# Designing a minibinder against NapD

The target is the chaperone NapD from Parasutterella.

Target sequence: MNYSALVVSSAPGRFPEMLKAIESLSNVEIHHKDEKTCRCIVIIEGEDIGVEMDKFKEISALDEVVDASLVAHNFEESAEITPIQDLTRLN

Starting design: SRYKLVRVLRLAVRIARVADNFLEVAGKVQDALDIIKRETPEPPEDIRETMRSFMRVVRERLN

In silico complex, binder last:
């Protein structure tokens, strides 16, 4: 199972509506909320990066969402196989 | 749960250490950490360790 973390922002006055819209989606979790800046941290779960990217696009397309920014993607199934530093030695 | 978030944030800090687009990556990490600090003024140890690691990377990359 792979995870991605997003910071998702709403327009002022739309933050509660945004939280509700995100909470209704499958395979997402809201981990932290900041009402003053109308932002929250969302974790997306998926079987592969394609599923996570589709969910990311779905969140970004919500009317309540002004911006969704990908912080990082954890690729558990391939993390131990592809250290970036090993690949750069092929110059 | 917090475990998933910590793992993703630690990865983001590792990426920031080597990223060519450091300011962009670091900005996204900082935004996430700011949200956590506002909601949880005394975060758990694993979050605090991640924050310290991030600040070390920022100091190293900014000269």
């Amino acid at each position: 199972m792979n995870y991605s973390a997003l910071v998702v922002s709403s327009a002022p006055g739309r933050f509660p509506e945004m939280l509700k819209a995100i909470e209704s989606l499958s395979n997402v979790e809201i981990h932290h909320k900041d009402e003053k800046t109308c932002r929250c941290i969302v974790i997306i779960e998926g079987e592969d990066i394609g599923v996570e990217m589709d969910k990311f696009k779905e969140i970004s397309a919500l009317d309540e969402v002004v911006d969704a920014s990908l912080v990082a993607h954890n690729f558990e199934e391939s993390a131990e196989i592809t250290p970036i530093q090993d690949l750069t030695r092929l110059n | 749960s917090r475990y998933k978030l910590v793992r993703v944030l630690r990865l983001a800090v590792r990426i920031a250490r080597v990223a060519d687009n450091f300011l962009e990556v670091a900005g996204k990490v900082q935004d996430a950490l700011d949200i956590i600090k506002r909601e949880t003024p005394e975060p758990p140890e694993d979050i605090r360790e991640t924050m310290r690691s991030f600040m070390r990377v920022v100091r190293e990359r900014l000269n």

Every structure here is computed, and every judgment about binding is inferred from those structures rather than measured.

## Around the target's H32

Is the design with E39T and T40E a predicted improvement over the starting binder?

Result: Yes, an improvement. At the end of binder helix 2, T39 keeps the glutamate's hydrogen bond to target H32, gives up one to the target's K33 backbone, and rests against target D34. In the following loop, E40 lies against H32, which threonine only grazed. The pair may enclose the histidine better. This design becomes the parent, the best so far, on which the next substitutions are made.

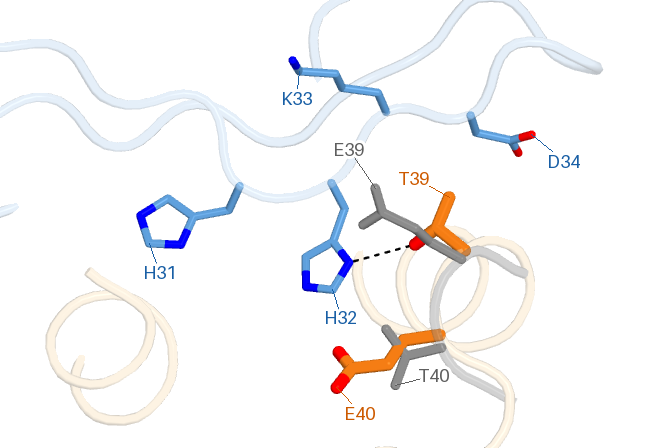
E39T and T40E beside target H31 to D34, with old side chains in gray, new ones in orange and target residues in blue. Only one of the repeated predictions is pictured each time, with dashes for its possible hydrogen bonds; a bond that most other predictions lack is treated as absent in the text.

Are R7M, V29A and E40K together bad news for predicted binding?

Result: Yes, very bad news. In the parent, binder R7 lies against target Y3, V29 brushes target V71, and E40 meets target H32. The variant cannot be placed reliably on the target, so its contacts are unknown. The charge reversal at position 40 is one suspect among the three.

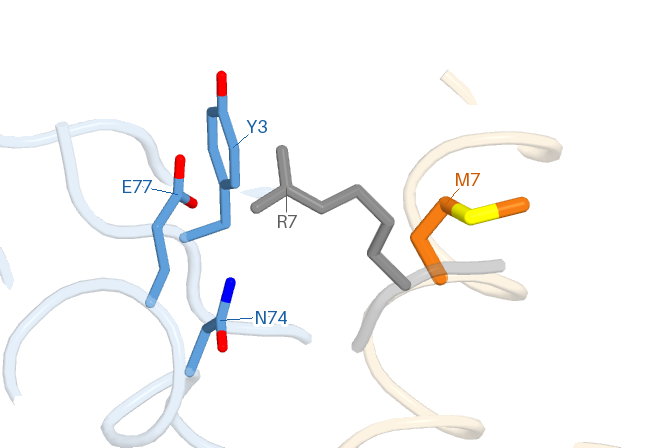
R7M near target Y3, N74 and E77, with the variant laid onto the parent's pose.

## Along the target's V71 to N74

Gain, loss or no change in predicted binding from L11A and V29I?

Result: Gain. In binder helix 1, alanine still meets target N74 as leucine did, while I29 in helix 2 only skims target V71, like the valine before it. A large greasy side chain may be unnecessary beside a polar asparagine, but the contacts do not explain the gain. Both substitutions carry forward.

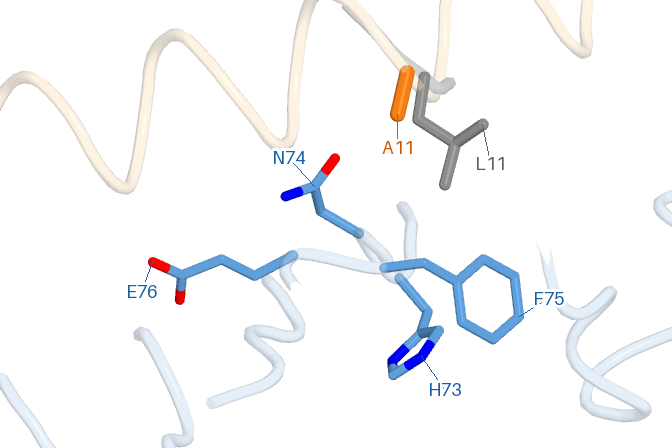
L11A beside target H73, N74, F75 and E76.

Do A12F and E40S reduce the binder's modelled hold on the target?

Result: Yes, the hold is greatly reduced. Binder F12 presses on target V71 and A72, which alanine hardly reached, and binder K28 now meets V71 too. However, binder V8 loses target A5, and the short S40 nearly lets go of target H32. The ring may wedge helix 1 out of position, or the lost histidine contact may matter more.

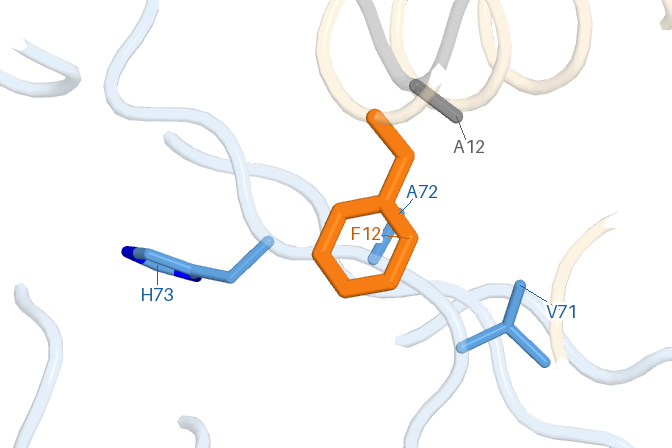
A12F beside target V71, A72 and H73.

## Helix 2 and the target's sheet

Does the design with S1T, I35Y and R38D represent an improvement in predicted binding?

Result: No, a large regression, with no dependable model of the complex. The parent's S1 hydrogen-bonds to target E29 through a backbone contact, its I35 nestles among target V7, H32, R39 and I41, and its R38 forms a salt bridge with target D34. Tyrosine may be too bulky for that site, and aspartate would be expected to repel D34.

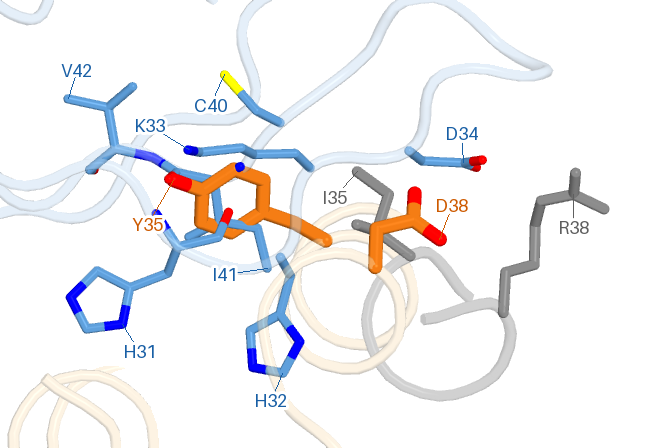
I35Y and R38D near target H32, D34 and I41, with the variant laid onto the parent's pose.

Are K28T, I29L and I35M a predicted improvement over the parent?

Result: No, a step backward. Binder T28 settles against target V71, which lysine only brushed, and L29 remains marginal. M35 keeps target V7, R39 and I41 but trades H32 for C40. Flexible methionine may fill this site less snugly than isoleucine, though its effect is not isolated.

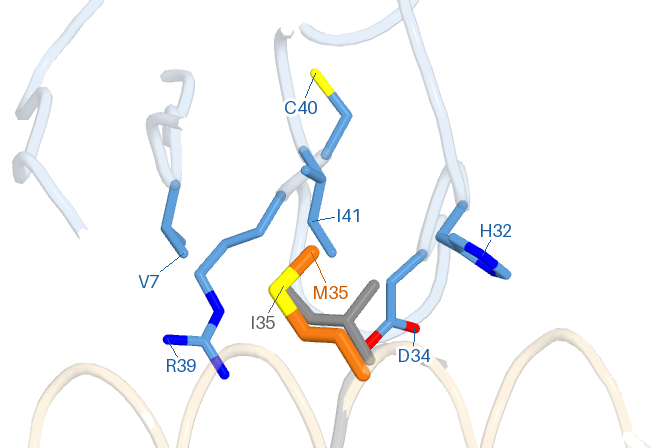
I35M among target V7, H32, D34, R39, C40 and I41.

Is the pairing of R14E and E40H bad news for modelled binding?

Result: Yes, it is bad news. Binder E14 reaches target I81, whereas arginine had no lasting partner, and H40 lies against target H32 as glutamate did. The contacts alone do not account for the decline. An acidic side chain may simply suit the target's histidine better.

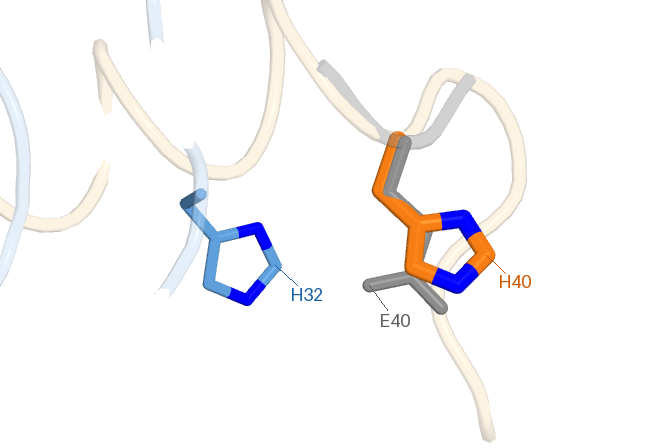
E40H next to target H32.

Gain, loss or no change in predicted binding from K28Y and R38H?

Result: A large loss, and the binder's placement becomes uncertain. The parent's K28 only skirts target S69 to V71, while its R38 pairs with target D34. Histidine is shorter and mostly uncharged, so it is a poor stand-in for that salt bridge, but the tyrosine could also be responsible.

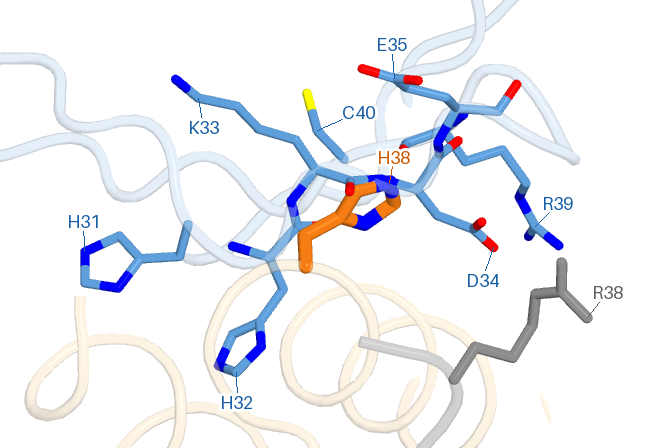
R38H near target D34 and R39, with the variant laid onto the parent's pose.

Do R2T and I36Y loosen the predicted hold on the target?

Result: Yes, the hold is reduced. Binder position 2 hardly reaches target H31 with either side chain. Y36 keeps target H32 but loses target I41, which binder L5 picks up, and binder E40 comes away from H32. The ring probably fits this junction less well than isoleucine.

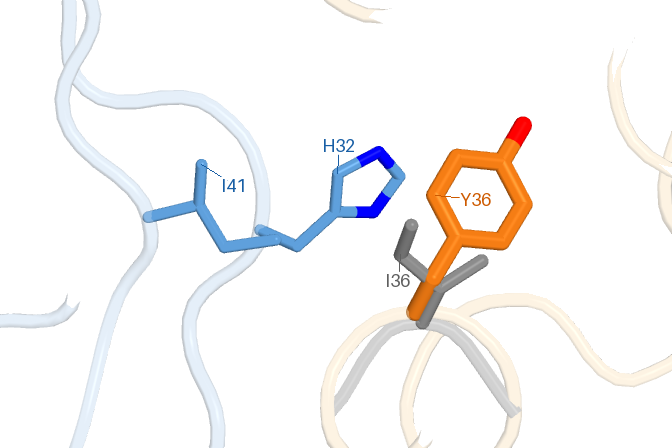
I36Y beside target H32 and I41.

Does the design with I15M, I35L and I36F improve predicted binding?

Result: No, it is a large regression, and no trustworthy pose emerges. Binder I15 has no stable partner in the parent, but I35 and I36 both rest on target H32 and I41. Their replacements are still hydrophobic, which suggests that shape matters here as well.

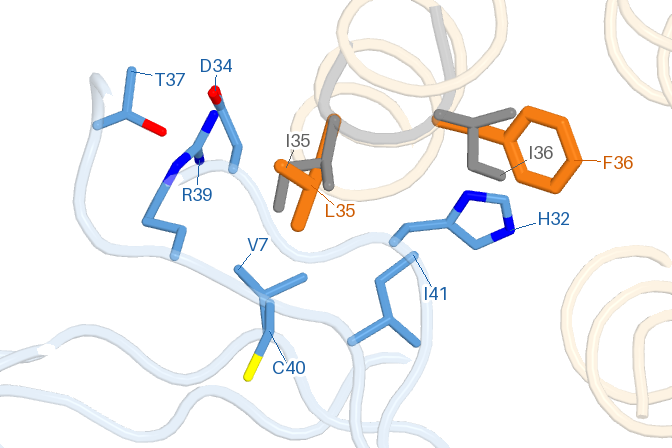
I35L and I36F near target V7, H32, R39 and I41.

## Outer positions and the helix 2 face

Is the design with I15R, K37L and D46E a predicted improvement over the parent?

Result: Yes, an improvement. These binder positions, in helices 1, 2 and 3 respectively, make no consistent contact with the target before or after, so contacts offer no explanation. Leucine and glutamate generally favor helices, and may steady the binder's fold. All three substitutions pass to the new parent.

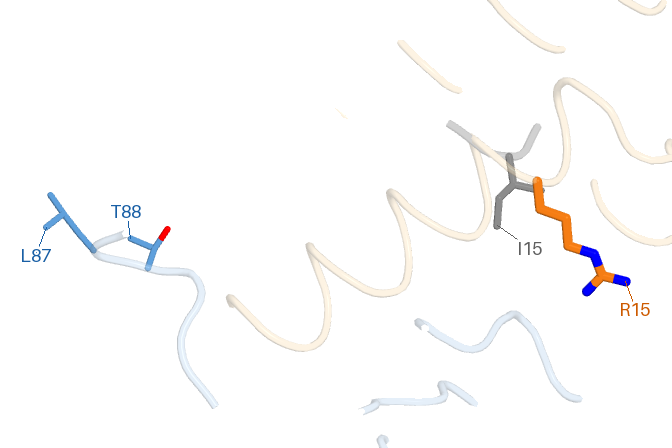
I15R, shown with target L87 and T88.

Are K28Q, I35L and I36T bad news for predicted binding?

Result: Yes, very bad news. The binder shifts, and its Q28 hydrogen-bonds to the backbone of target L70. L35 exchanges target V7 and H32 for D34 and C40, while the smaller, polar T36 loses target I41. Binder L5 gains I41, but binder R38 no longer rests against D34. The new hydrogen bond apparently cannot make up for the disturbed packing.

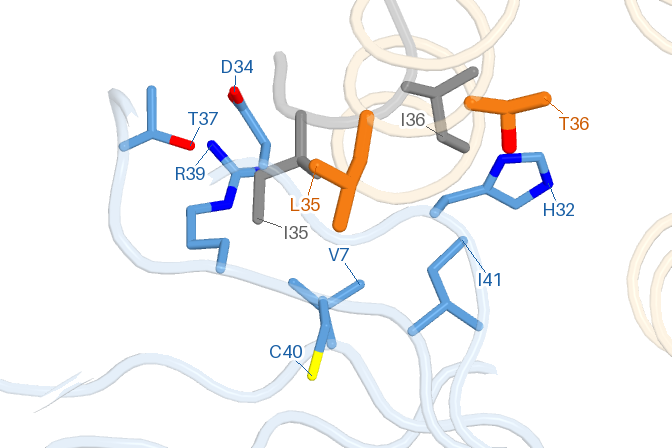
I35L and I36T among target V7, H32, D34, R39 and I41.

Gain, loss or no change in computed binding from A12G and L33F?

Result: Gain. Binder G12 only grazes target A72, whereas alanine also grazed V71, and binder position 33 has no regular target contact with either residue. Together with the A12F design, this hints that position 12 benefits from being small, although F33 could instead help within the binder. Both substitutions are kept.

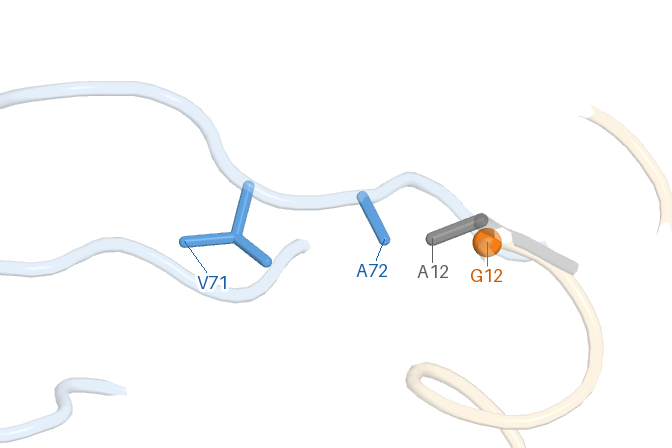
A12G beside target V71 and A72.

Do T39E and P44A reduce the modelled hold on the target?

Result: Yes, the hold is reduced. Binder E39 keeps the hydrogen bond to target H32 and regains the one to the K33 backbone, but leaves target D34. Binder L5, D31 and I35 gain contacts with target H31, R39 and D34 respectively, while binder K4 loses target I43. Position 44, in a binder loop, has no firm target contact. Neutral threonine may suit the neighborhood of acidic D34 better, though removing the proline could also loosen the loop.

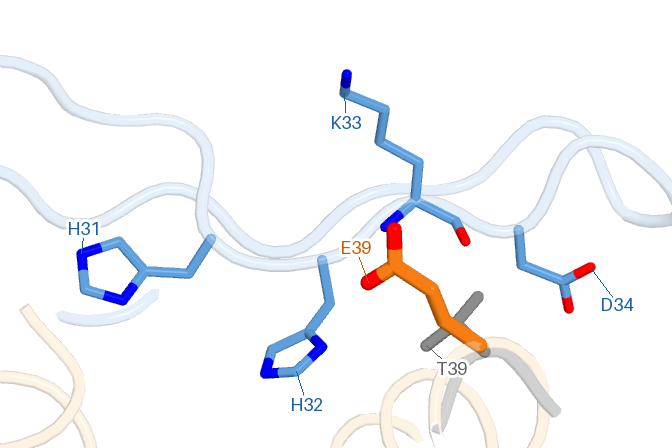
T39E beside target H31, H32, K33 and D34.

Does the design with S1D, K28L and I35Y represent an improvement in predicted binding?

Result: No, a large regression, without a reliable pose. In the parent, binder S1 and K28 touch the target only lightly, whereas I35 is well seated among target V7, H32, R39 and I41. The same outcome follows both designs containing I35Y, making the tyrosine the likeliest cause.

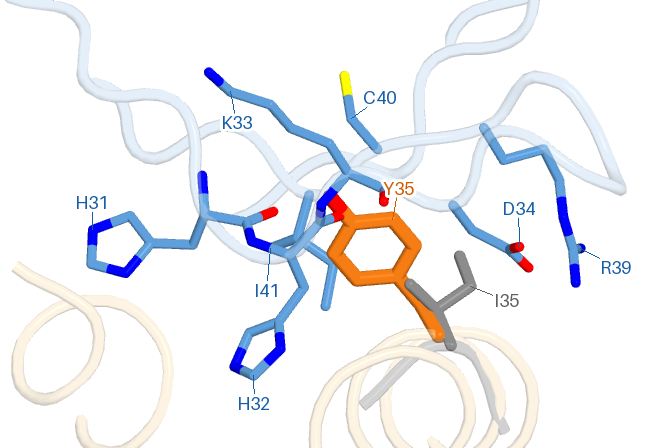
I35Y near target H32, R39 and I41, with the variant laid onto the parent's pose.

## Helix 1 and the target's Y3

Are L5Y and V8I a predicted improvement over the parent?

Result: No, a long step backward. Binder Y5 keeps target I43, adds H31 and H32, and hydrogen-bonds to H32. I8 keeps target Y3 and A72 but moves from S4 and A5 toward I43, H73 and N74. Binder R38 gains target T37, yet binder K4 loses its packing against target E29 and I43 and its salt bridge to E45. The larger side chains seem to unseat helix 1.

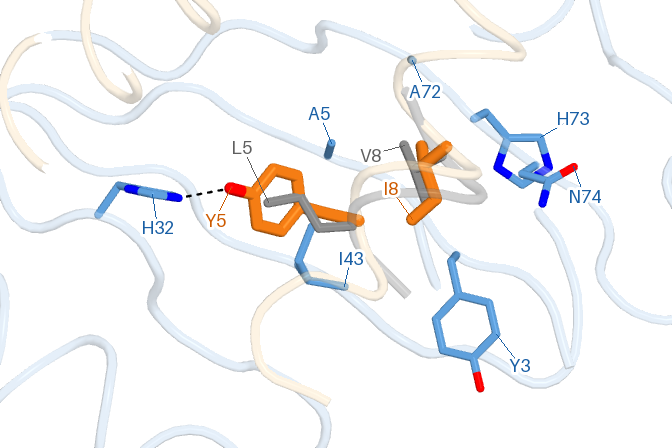
L5Y and V8I among target Y3, A5, H32, I43, A72 and N74.

Is the combination of K4Y and R38W bad news for predicted binding?

Result: Yes, very bad news. Binder Y4 retains only target Y3, losing the lysine's contact with I43 and its salt bridges to E29 and E45. W38 stays against target K36 and removes the like-charge pairing there, but forfeits the bridge to D34. Aromatic rings evidently make poor substitutes for these charge pairs.

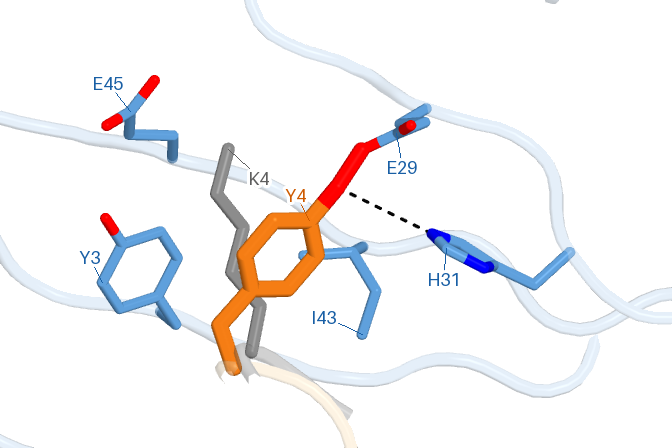
K4Y beside target Y3, E29, H31, I43 and E45.

## The interface as a whole

The best design is the one made with A12G and L33F, which also carries L11A, I15R, V29I, K37L, E39T, T40E and D46E. It is predicted to bind far better than the starting design, and its interface is modelled with confidence.

Final design: SRYKLVRVLRAGVRRARVADNFLEVAGKIQDAFDIILRTEPEPPEEIRETMRSFMRVVRERLN

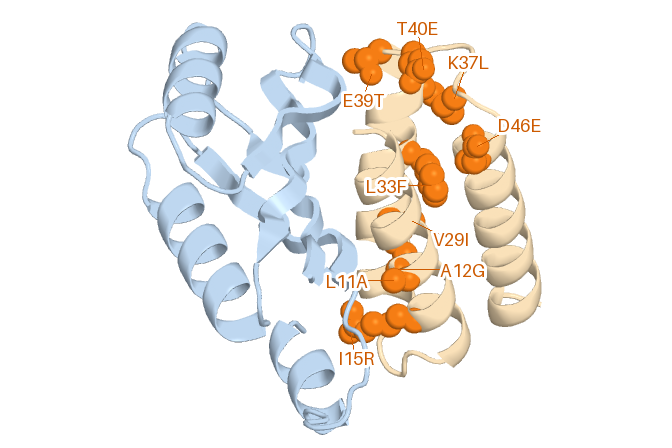
The whole final complex, with the target in pale blue, the binder in pale orange and side chains that differ from the start as orange spheres.

Since every design changes several residues, these preferences are inferences. The predictions favor compact hydrophobic side chains against the target's sheet. In helix 1, binder L5 covers target I43 and V8 covers target Y3, S4, A5 and A72. In helix 2, binder A32 meets target V71, while I35 and I36 share target H32 and I41, with I35 also reaching V7 and R39.

Around that core, they favor positive charges facing the target's acids: binder K4 with E29 and E45, R7 with E76, and R38 with D34. Beside target H32, they favor a short hydrogen-bonding residue at binder position 39 and glutamate at 40. Small residues suit binder positions 11 and 12, facing target N74 and A72.

The predictions disfavor aromatic rings at binder positions 5, 12, 35 and 36, other replacements for the paired isoleucines, and giving up K4 or R38. Added contacts do not by themselves signal better modelled binding, especially when they displace existing ones.